# Reshaping a minibinder against a Nostoc DUF3368 protein

The surface covered here, on a DUF3368 domain-containing protein from Nostoc, is a mostly helical patch of hydrophobic side chains bordered by polar and charged ones. A 64-residue minibinder lays helices 1 and 4 across it. All structures and binding outcomes below come from computation, not experiment.

Target: MQIVLNSSPLIFLAKLSYLNQFIEYPDDFYIPQSVAEEISAKSDPASQTIQTLINTGKLQVRTSSLKTLLNSLNQRLGKGESEAIALGIELNADYILLDDSTARREAKRLGLSIKGTLAVIKKL

Starting binder: MTLEDLLEMFKRHFGEKQLDYFEYLLKNGTEEEIIEFIRTFAVSEDKAEMAEDFVDLVKQYLNQ

Predicted starting complex, target first:
């Protein structure tokens, strides 16, 4: 499957040590460029885990070109959430990993499939 | 999965306000009491989905 992750779920999975187990699934995992930039500015253990997964290609970094959609979404959502939704559309993602209620409602309104981090963890 | 994992999951998804009470229920309550409490957070379709996923995780914890 093609899966897009937002910053907050990604960091949470890394913090609780579930990220490496999740990323071993035979899916394609994408993160927005803004998320990768946020991670590169940090040095805690969770950020180091994520950076390693970026460097080895397990997390694939992408930039969205849907400028009009991004501008609209940024009025209600964080930058990472807006970019994850836009990438979900561009990549025809099987789902987007989102936990914020407003972001989840907006993704659903746009016809996207979403999962929360709790749904991921319970299957690990 | 540890108690600390569940507390962090609860805090992130349902807030810190009732975290101490949730911990109390995990230690002193029945499974049914814990599940019923989690379901009080199902105030929207989105929160209902999160609550049911969390119920599944708590059941996994209690059965390990």
């Amino acid at each position: 499957m093609q899966i897009v992750l937002n910053s907050s779920p990604l960091i949470f999975l890394a913090k609780l040590s579930y990220l490496n187990q999740f990323i071993e699934y035979p899916d394609d995992f994408y993160i927005p460029q803004s998320v990768a930039e946020e991670i590169s500015a940090k040095s805690d253990p969770a950020s180091q885990t994520i950076q390693t997964l970026i460097n080895t290609g397990k997390l694939q970094v992408r930039t969205s070109s849907l400028k009009t959609l991004l501008n609209s979404l940024n009025q209600r959502l964080g930058k990472g959430e807006s970019e994850a939704i836009a990438l979900g559309i561009e990549l025809n993602a099987d789902y987007i990993l989102l936990d914020d209620s407003t972001a989840r409602r907006e993704a659903k309104r746009l016809g996207l499939s979403i999962k929360g981090t709790l749904a991921v963890i319970k299957k690990l | 999965m540890t108690l600390e994992d569940l507390l962090e999951m609860f805090k992130r998804h349902f807030g810190e306000k009732q975290l101490d009470y949730f911990e109390y229920l995990l230690k002193n309550g029945t499974e049914e009491e814990i599940i019923e409490f989690i379901r009080t957070f199902a105030v929207s379709e989105d929160k209902a989905e999160m609550a049911e996923d969390f119920v599944d995780l708590v059941k996994q914890y209690l059965n390990q």

Binder M9, F54 and L57 gather around the target's L118, while the acidic residues of helix 4 face the target's R104, K108 and K122. Each mutant is built on the running best and compared with it.

## M to D at position 50

The modelled interaction gets stronger, making this mutant the running best. In helix 4, methionine rested against the target's D99 and R104. Aspartate forms a salt bridge with R104, which binder D46 gives up. The new pairing apparently outweighs having target D99's like charge nearby.

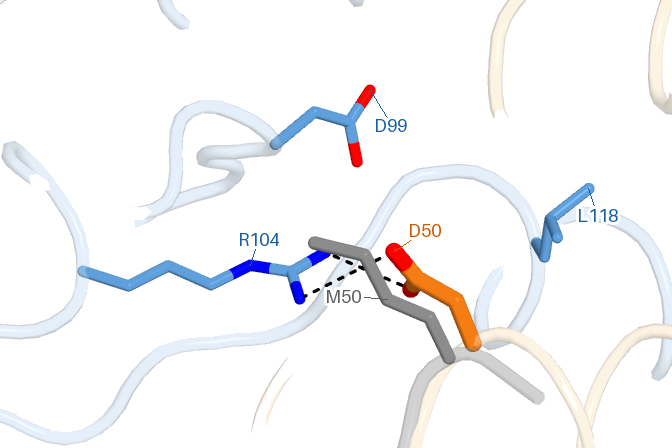
Position 50 changes from M (gray) to D (orange) beside target D99, R104 and L118 (blue). Here and below, any dashes link polar atoms that lie close in one sampled model; some don't hold up in repeat predictions, and the text doesn't count them.

## M to L at position 1, D to Y at position 5, D to Y at position 46

This mutant falls far behind in the prediction, with no reliable placement on the target. Binder M1, in a loop, only grazed the target. However, D5 in helix 1 hydrogen-bonded to target Y18, and D46 in helix 4 paired with target R105 and K108. Losing those carboxylates may explain the drop.

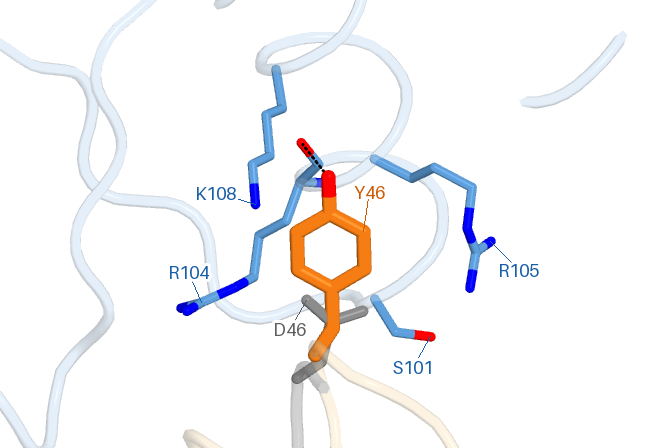
D to Y at position 46, with target S101, R104, R105 and K108.

## M to I at position 9, R to F at position 12, V to I at position 55, Q to I at position 60

Binding becomes far less likely, by the model, and the arrangement is uncertain. Binder M9 sat in the hydrophobic patch, R12 bonded to target S8 and D99, and Q60 to the backbone of target K122; V55 had no steady contact. Phenylalanine and isoleucine side chains cannot make those polar bonds, though no single mutation can be blamed.

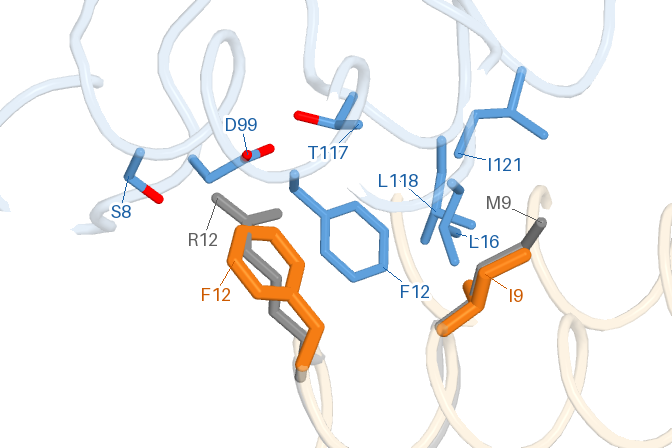
M to I at position 9 and R to F at position 12, near target S8, F12, D99 and L118.

## R to Y at position 12

The modelled interaction weakens. Tyrosine in helix 1 hydrogen-bonds to target S8 and D99 and packs against target F12, but lacks arginine's salt bridge to D99. Binder D5, E8 and D56 also lose some packing, which may add to the cost.

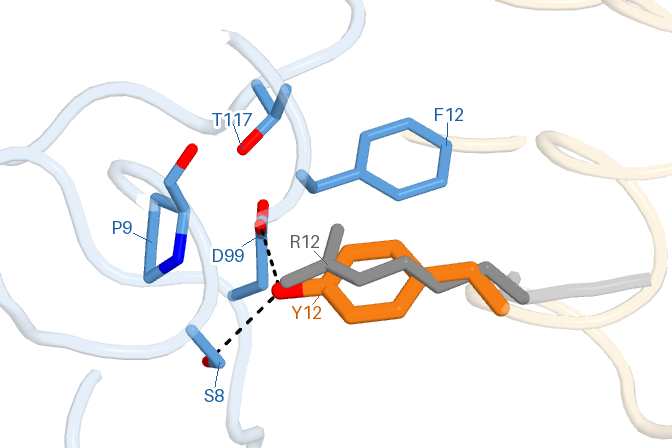
R to Y at position 12, with target S8, F12 and D99.

## F to I at position 54

The prediction puts this mutant far behind, without a credible complex. The helix 4 phenylalanine leaned on target L118. Isoleucine is also hydrophobic, but branches right beside the backbone, a shape that may fit poorly here.

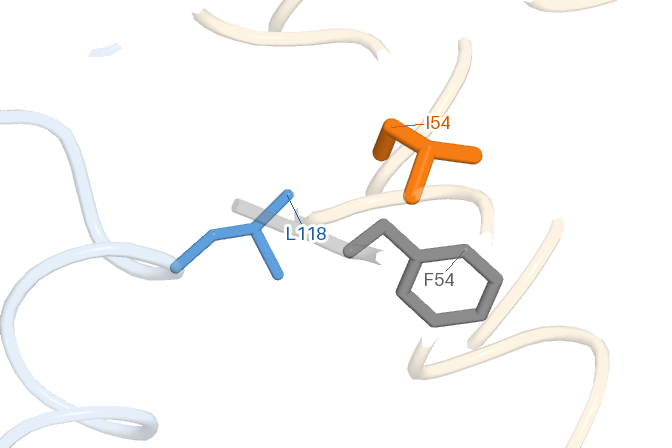
F to I at position 54, beside target L118.

## M to L at position 9, H to I at position 13, F to Y at position 54, L to Y at position 57

The modelled interaction is much weaker, and no placement is convincing. All the original residues, from helices 1 and 4, touched target L118. Reshaping them together, and adding hydroxyls, plausibly spoils that close packing.

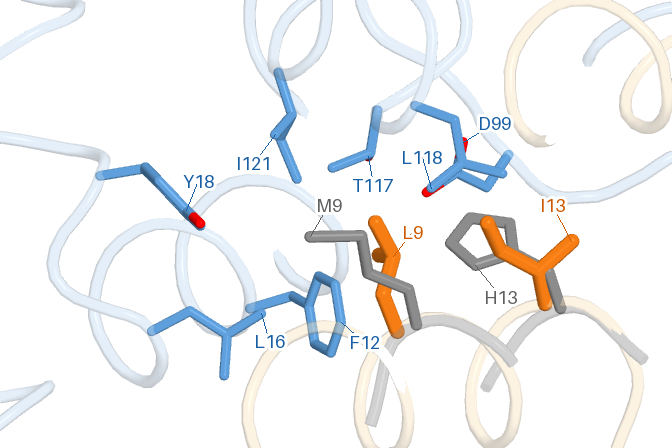
M to L at position 9 and H to I at position 13, overlaid on the earlier pose near target F12, L16 and L118.

## D to E at position 50

By the model, this mutant is far less likely to bind, and its position is unresolved. Aspartate paired with target R104 while lying close to target D99. Glutamate keeps the charge but extends it, suggesting that reach matters between these opposite charges.

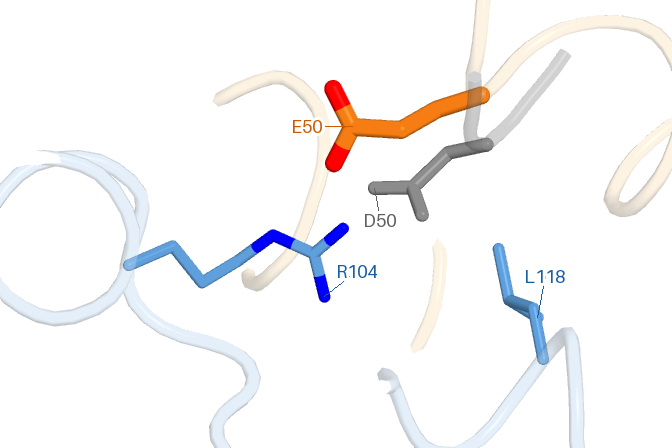
D to E at position 50, with target R104 and L118.

## D to L at position 53

The modelled interaction weakens sharply, leaving no dependable pose. This helix 4 aspartate packed against target L118, A119 and K122 and formed a salt bridge with K122. Leucine offers packing alone, so the charge seems important.

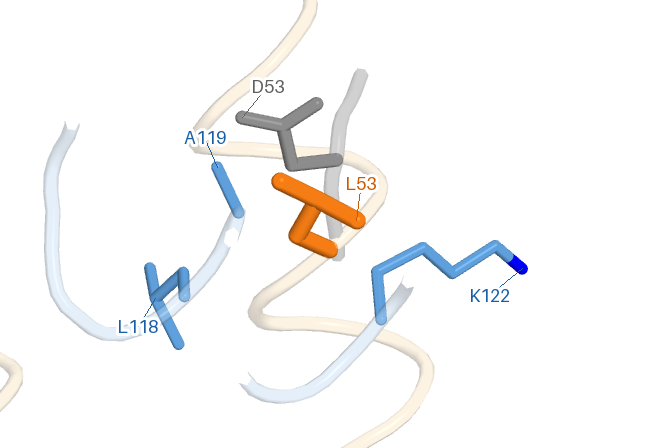
D to L at position 53, with target L118, A119 and K122.

## R to Y at position 12, E to K at position 36, L to I at position 57

This mutant comes out ahead in the prediction and becomes the running best. Binder Y12 again engages target S8, F12 and D99. I57 keeps leucine's contacts with target L118, I121 and K122, and position 36, in helix 3, has no steady contact before or after. Since tyrosine alone fell behind, the gain presumably needs one or both companions, but the contacts do not reveal how.

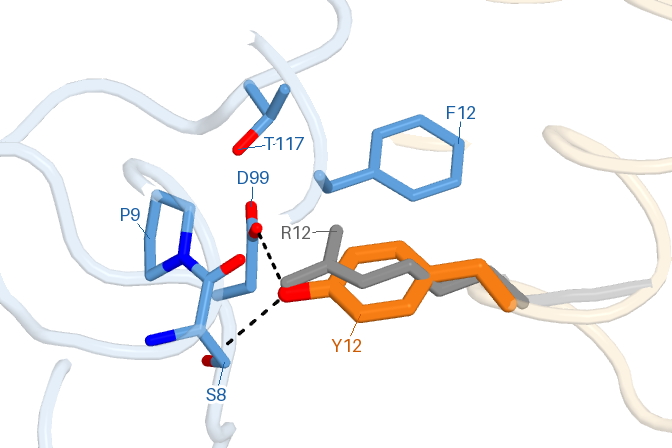
R to Y at position 12, beside target S8, P9, F12 and D99.

## D to N at position 5, E to L at position 45, D to F at position 56, Q to Y at position 60

Binding is much less likely, by the model. Binder N5 still touches target L16 but loses the hydrogen bond to target Y18. In helix 4, F56 packs against target K122 without aspartate's salt bridge, Y60 drops the bond to that lysine's backbone, and L45 loses a faint contact with target K108. These polar losses probably add up.

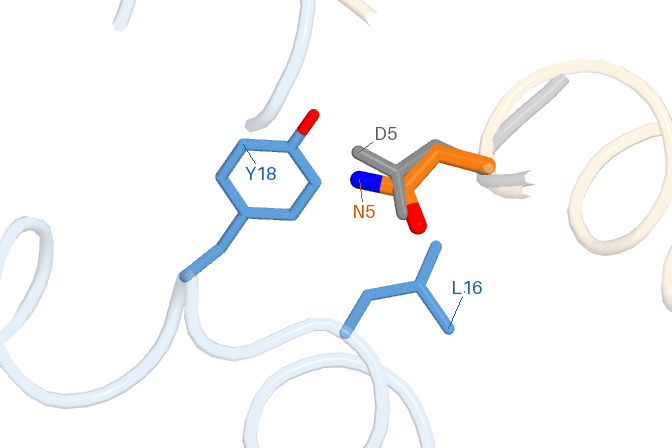
D to N at position 5, with target L16 and Y18.

## Q to D at position 18

The mutant comes out behind in the prediction. Neither residue in this binder loop touches the target steadily, so contacts do not explain the result.

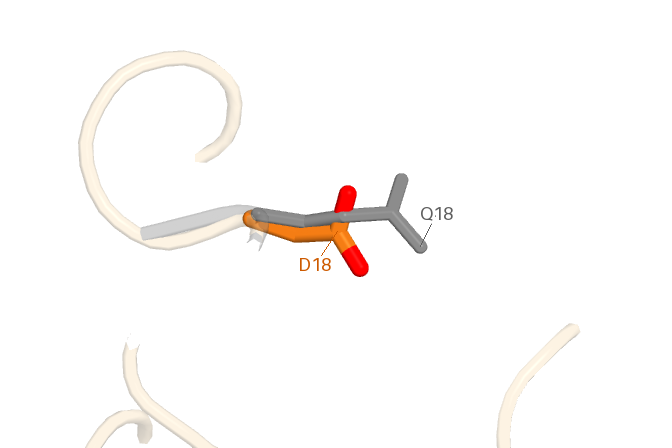
Q to D at position 18, with no target residue near enough to show.

## H to M at position 13, D to G at position 20, Y to K at position 21, F to L at position 54

The modelled interaction strengthens, and all these mutations enter the running best. Histidine packed against target L118; flexible methionine packs against T117 as well. Binder L54 keeps the L118 contact, and D53 gains a hydrogen bond to the backbone of target A119. Positions 20 and 21, in helix 2, make no steady contact. A snugger fit around L118 is plausible, but the credit is shared.

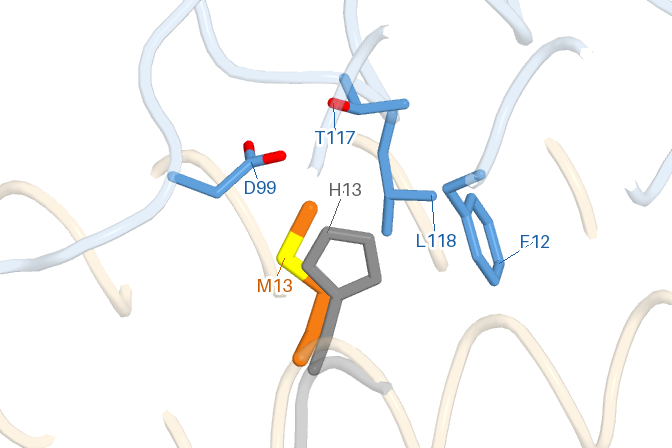
H to M at position 13, near target F12, T117 and L118.

## M to E at position 1, D to N at position 50, D to N at position 53

The prediction leaves this mutant far behind, with no trustworthy pose. Binder M1 hardly met the target, whereas the aspartates paired with target R104 and K122. Asparagine is similar in size but neutral, which points toward lost charge.

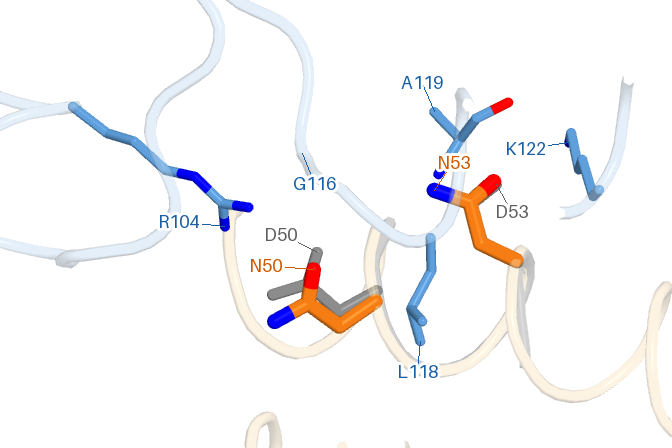
D to N at positions 50 and 53, overlaid on the earlier pose with target R104, A119 and K122.

## Y to K at position 12, K to S at position 47, D to V at position 53

This mutant is far less likely to bind, by the model, and cannot be placed reliably. Binder K47, in helix 4, only brushed target S101. The likelier costs are the ring that packed against target S8, F12 and D99, and the acid that held target K122.

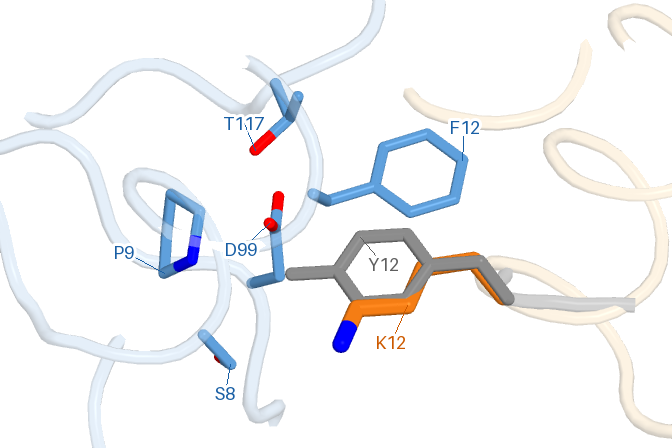
Y to K at position 12, overlaid on the earlier pose with target S8, F12 and D99.

## Y to D at position 12, D to L at position 46, I to R at position 57

The modelled interaction gets far weaker, and the complex is uncertain. In the earlier pose, D12 would face the target's acidic D99, L46 could not bond to target S101 or R104, and R57 would bring charge against target L118 and I121. Any of these could hurt.

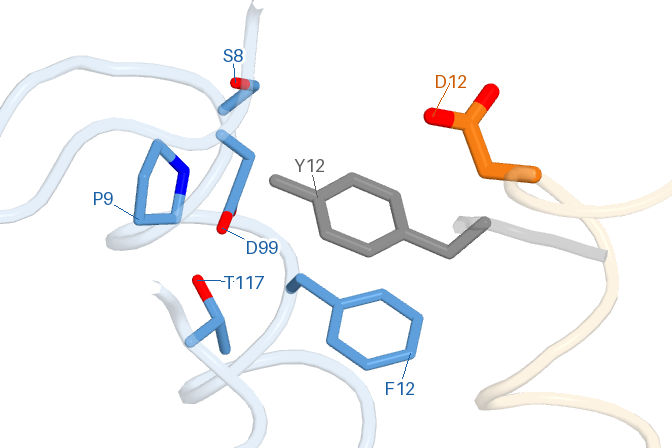
Y to D at position 12, overlaid on the earlier pose near target S8, F12 and D99.

## D to E at position 46, D to S at position 50, L to M at position 54, Q to M at position 60

This helix 4 mutant finishes behind in the prediction. Binder E46 switches from target R104 to R105, and S50 loses its R104 salt bridge, although binder E49 gains one. M54 still touches target L118, while M60 trades the backbone bond to target K122 for packing. The new contacts apparently do not repay the losses.

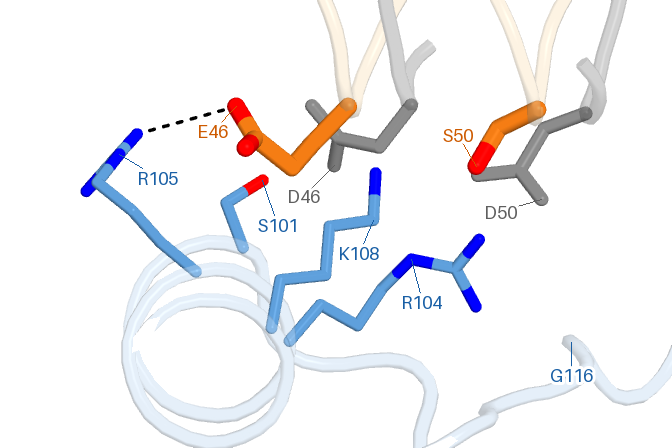
D to E at position 46 and D to S at position 50, with target S101, R104 and R105.

## E to Q at position 33, D to F at position 53, Q to R at position 60

By the model, binding is much less likely, with no settled pose. Binder E33, in helix 3, had no steady contact. Phenylalanine removes the acid paired with target K122, and arginine may put like charge near that lysine.

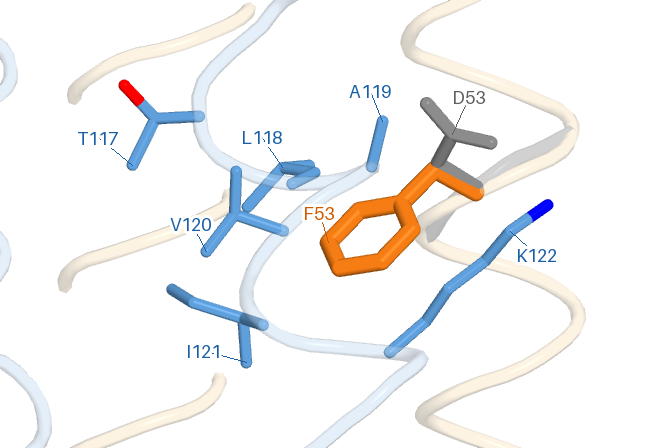
D to F at position 53, overlaid on the earlier pose with target L118, A119 and K122.

## E to D at position 8, M to I at position 13, D to E at position 53

The modelled interaction gets weaker. In helix 1, the shorter D8 loses the salt bridge to target K15, and I13 keeps target L118 but loses T117. Binder E53 still pairs with target K122, yet the backbone bonds from positions 53 and 60 disappear. Length and shape seem to matter even when charge is preserved.

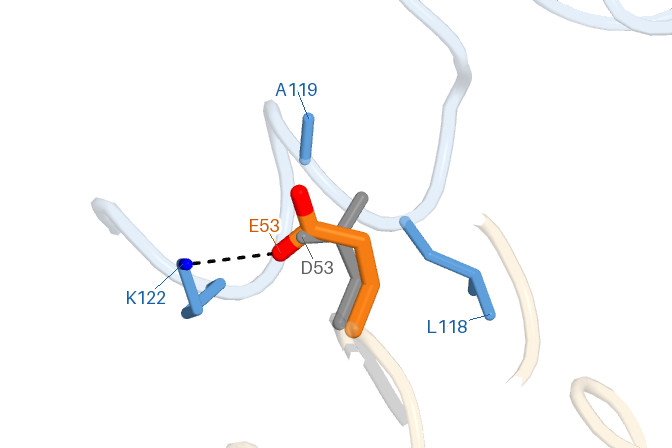
D to E at position 53, with target L118, A119 and K122.

## What this target wants

The best design carries Y12, M13, G20, K21, K36, D50, L54 and I57. It comes out far ahead of the start in the prediction, with a confidently modelled interface.

Final binder: MTLEDLLEMFKYMFGEKQLGKFEYLLKNGTEEEIIKFIRTFAVSEDKAEDAEDLVDIVKQYLNQ

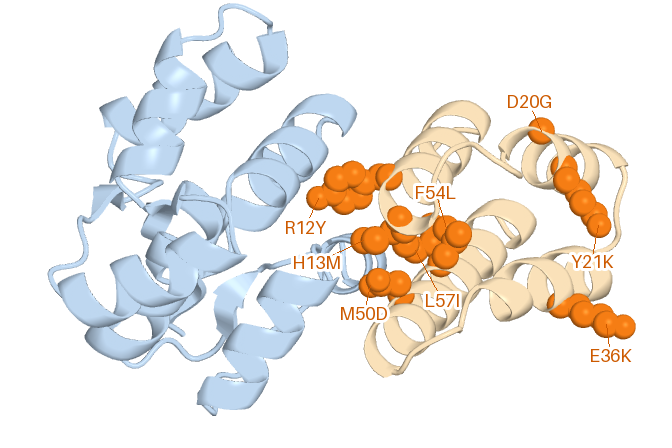
The final complex, with the target pale blue, the binder pale orange and changed side chains as orange spheres.

The predictions favor a hydrophobic centre of binder M9, M13, L54 and I57 around target L118. At position 12, tyrosine supplies both packing and hydrogen bonds, though it comes out ahead only alongside other mutations.

Around that centre, they favor acids of suitable length: binder E8 for target K15, D46 and D50 for R104, and D53 and D56 for K122. Binder D5 and Q60 add hydrogen bonds to target Y18 and the K122 backbone.

The clearest things to avoid, each tested alone, are glutamate at position 50, leucine at position 53 and isoleucine at position 54. Combined mutants also argue, less directly, against replacing the polar rim with hydrophobic side chains.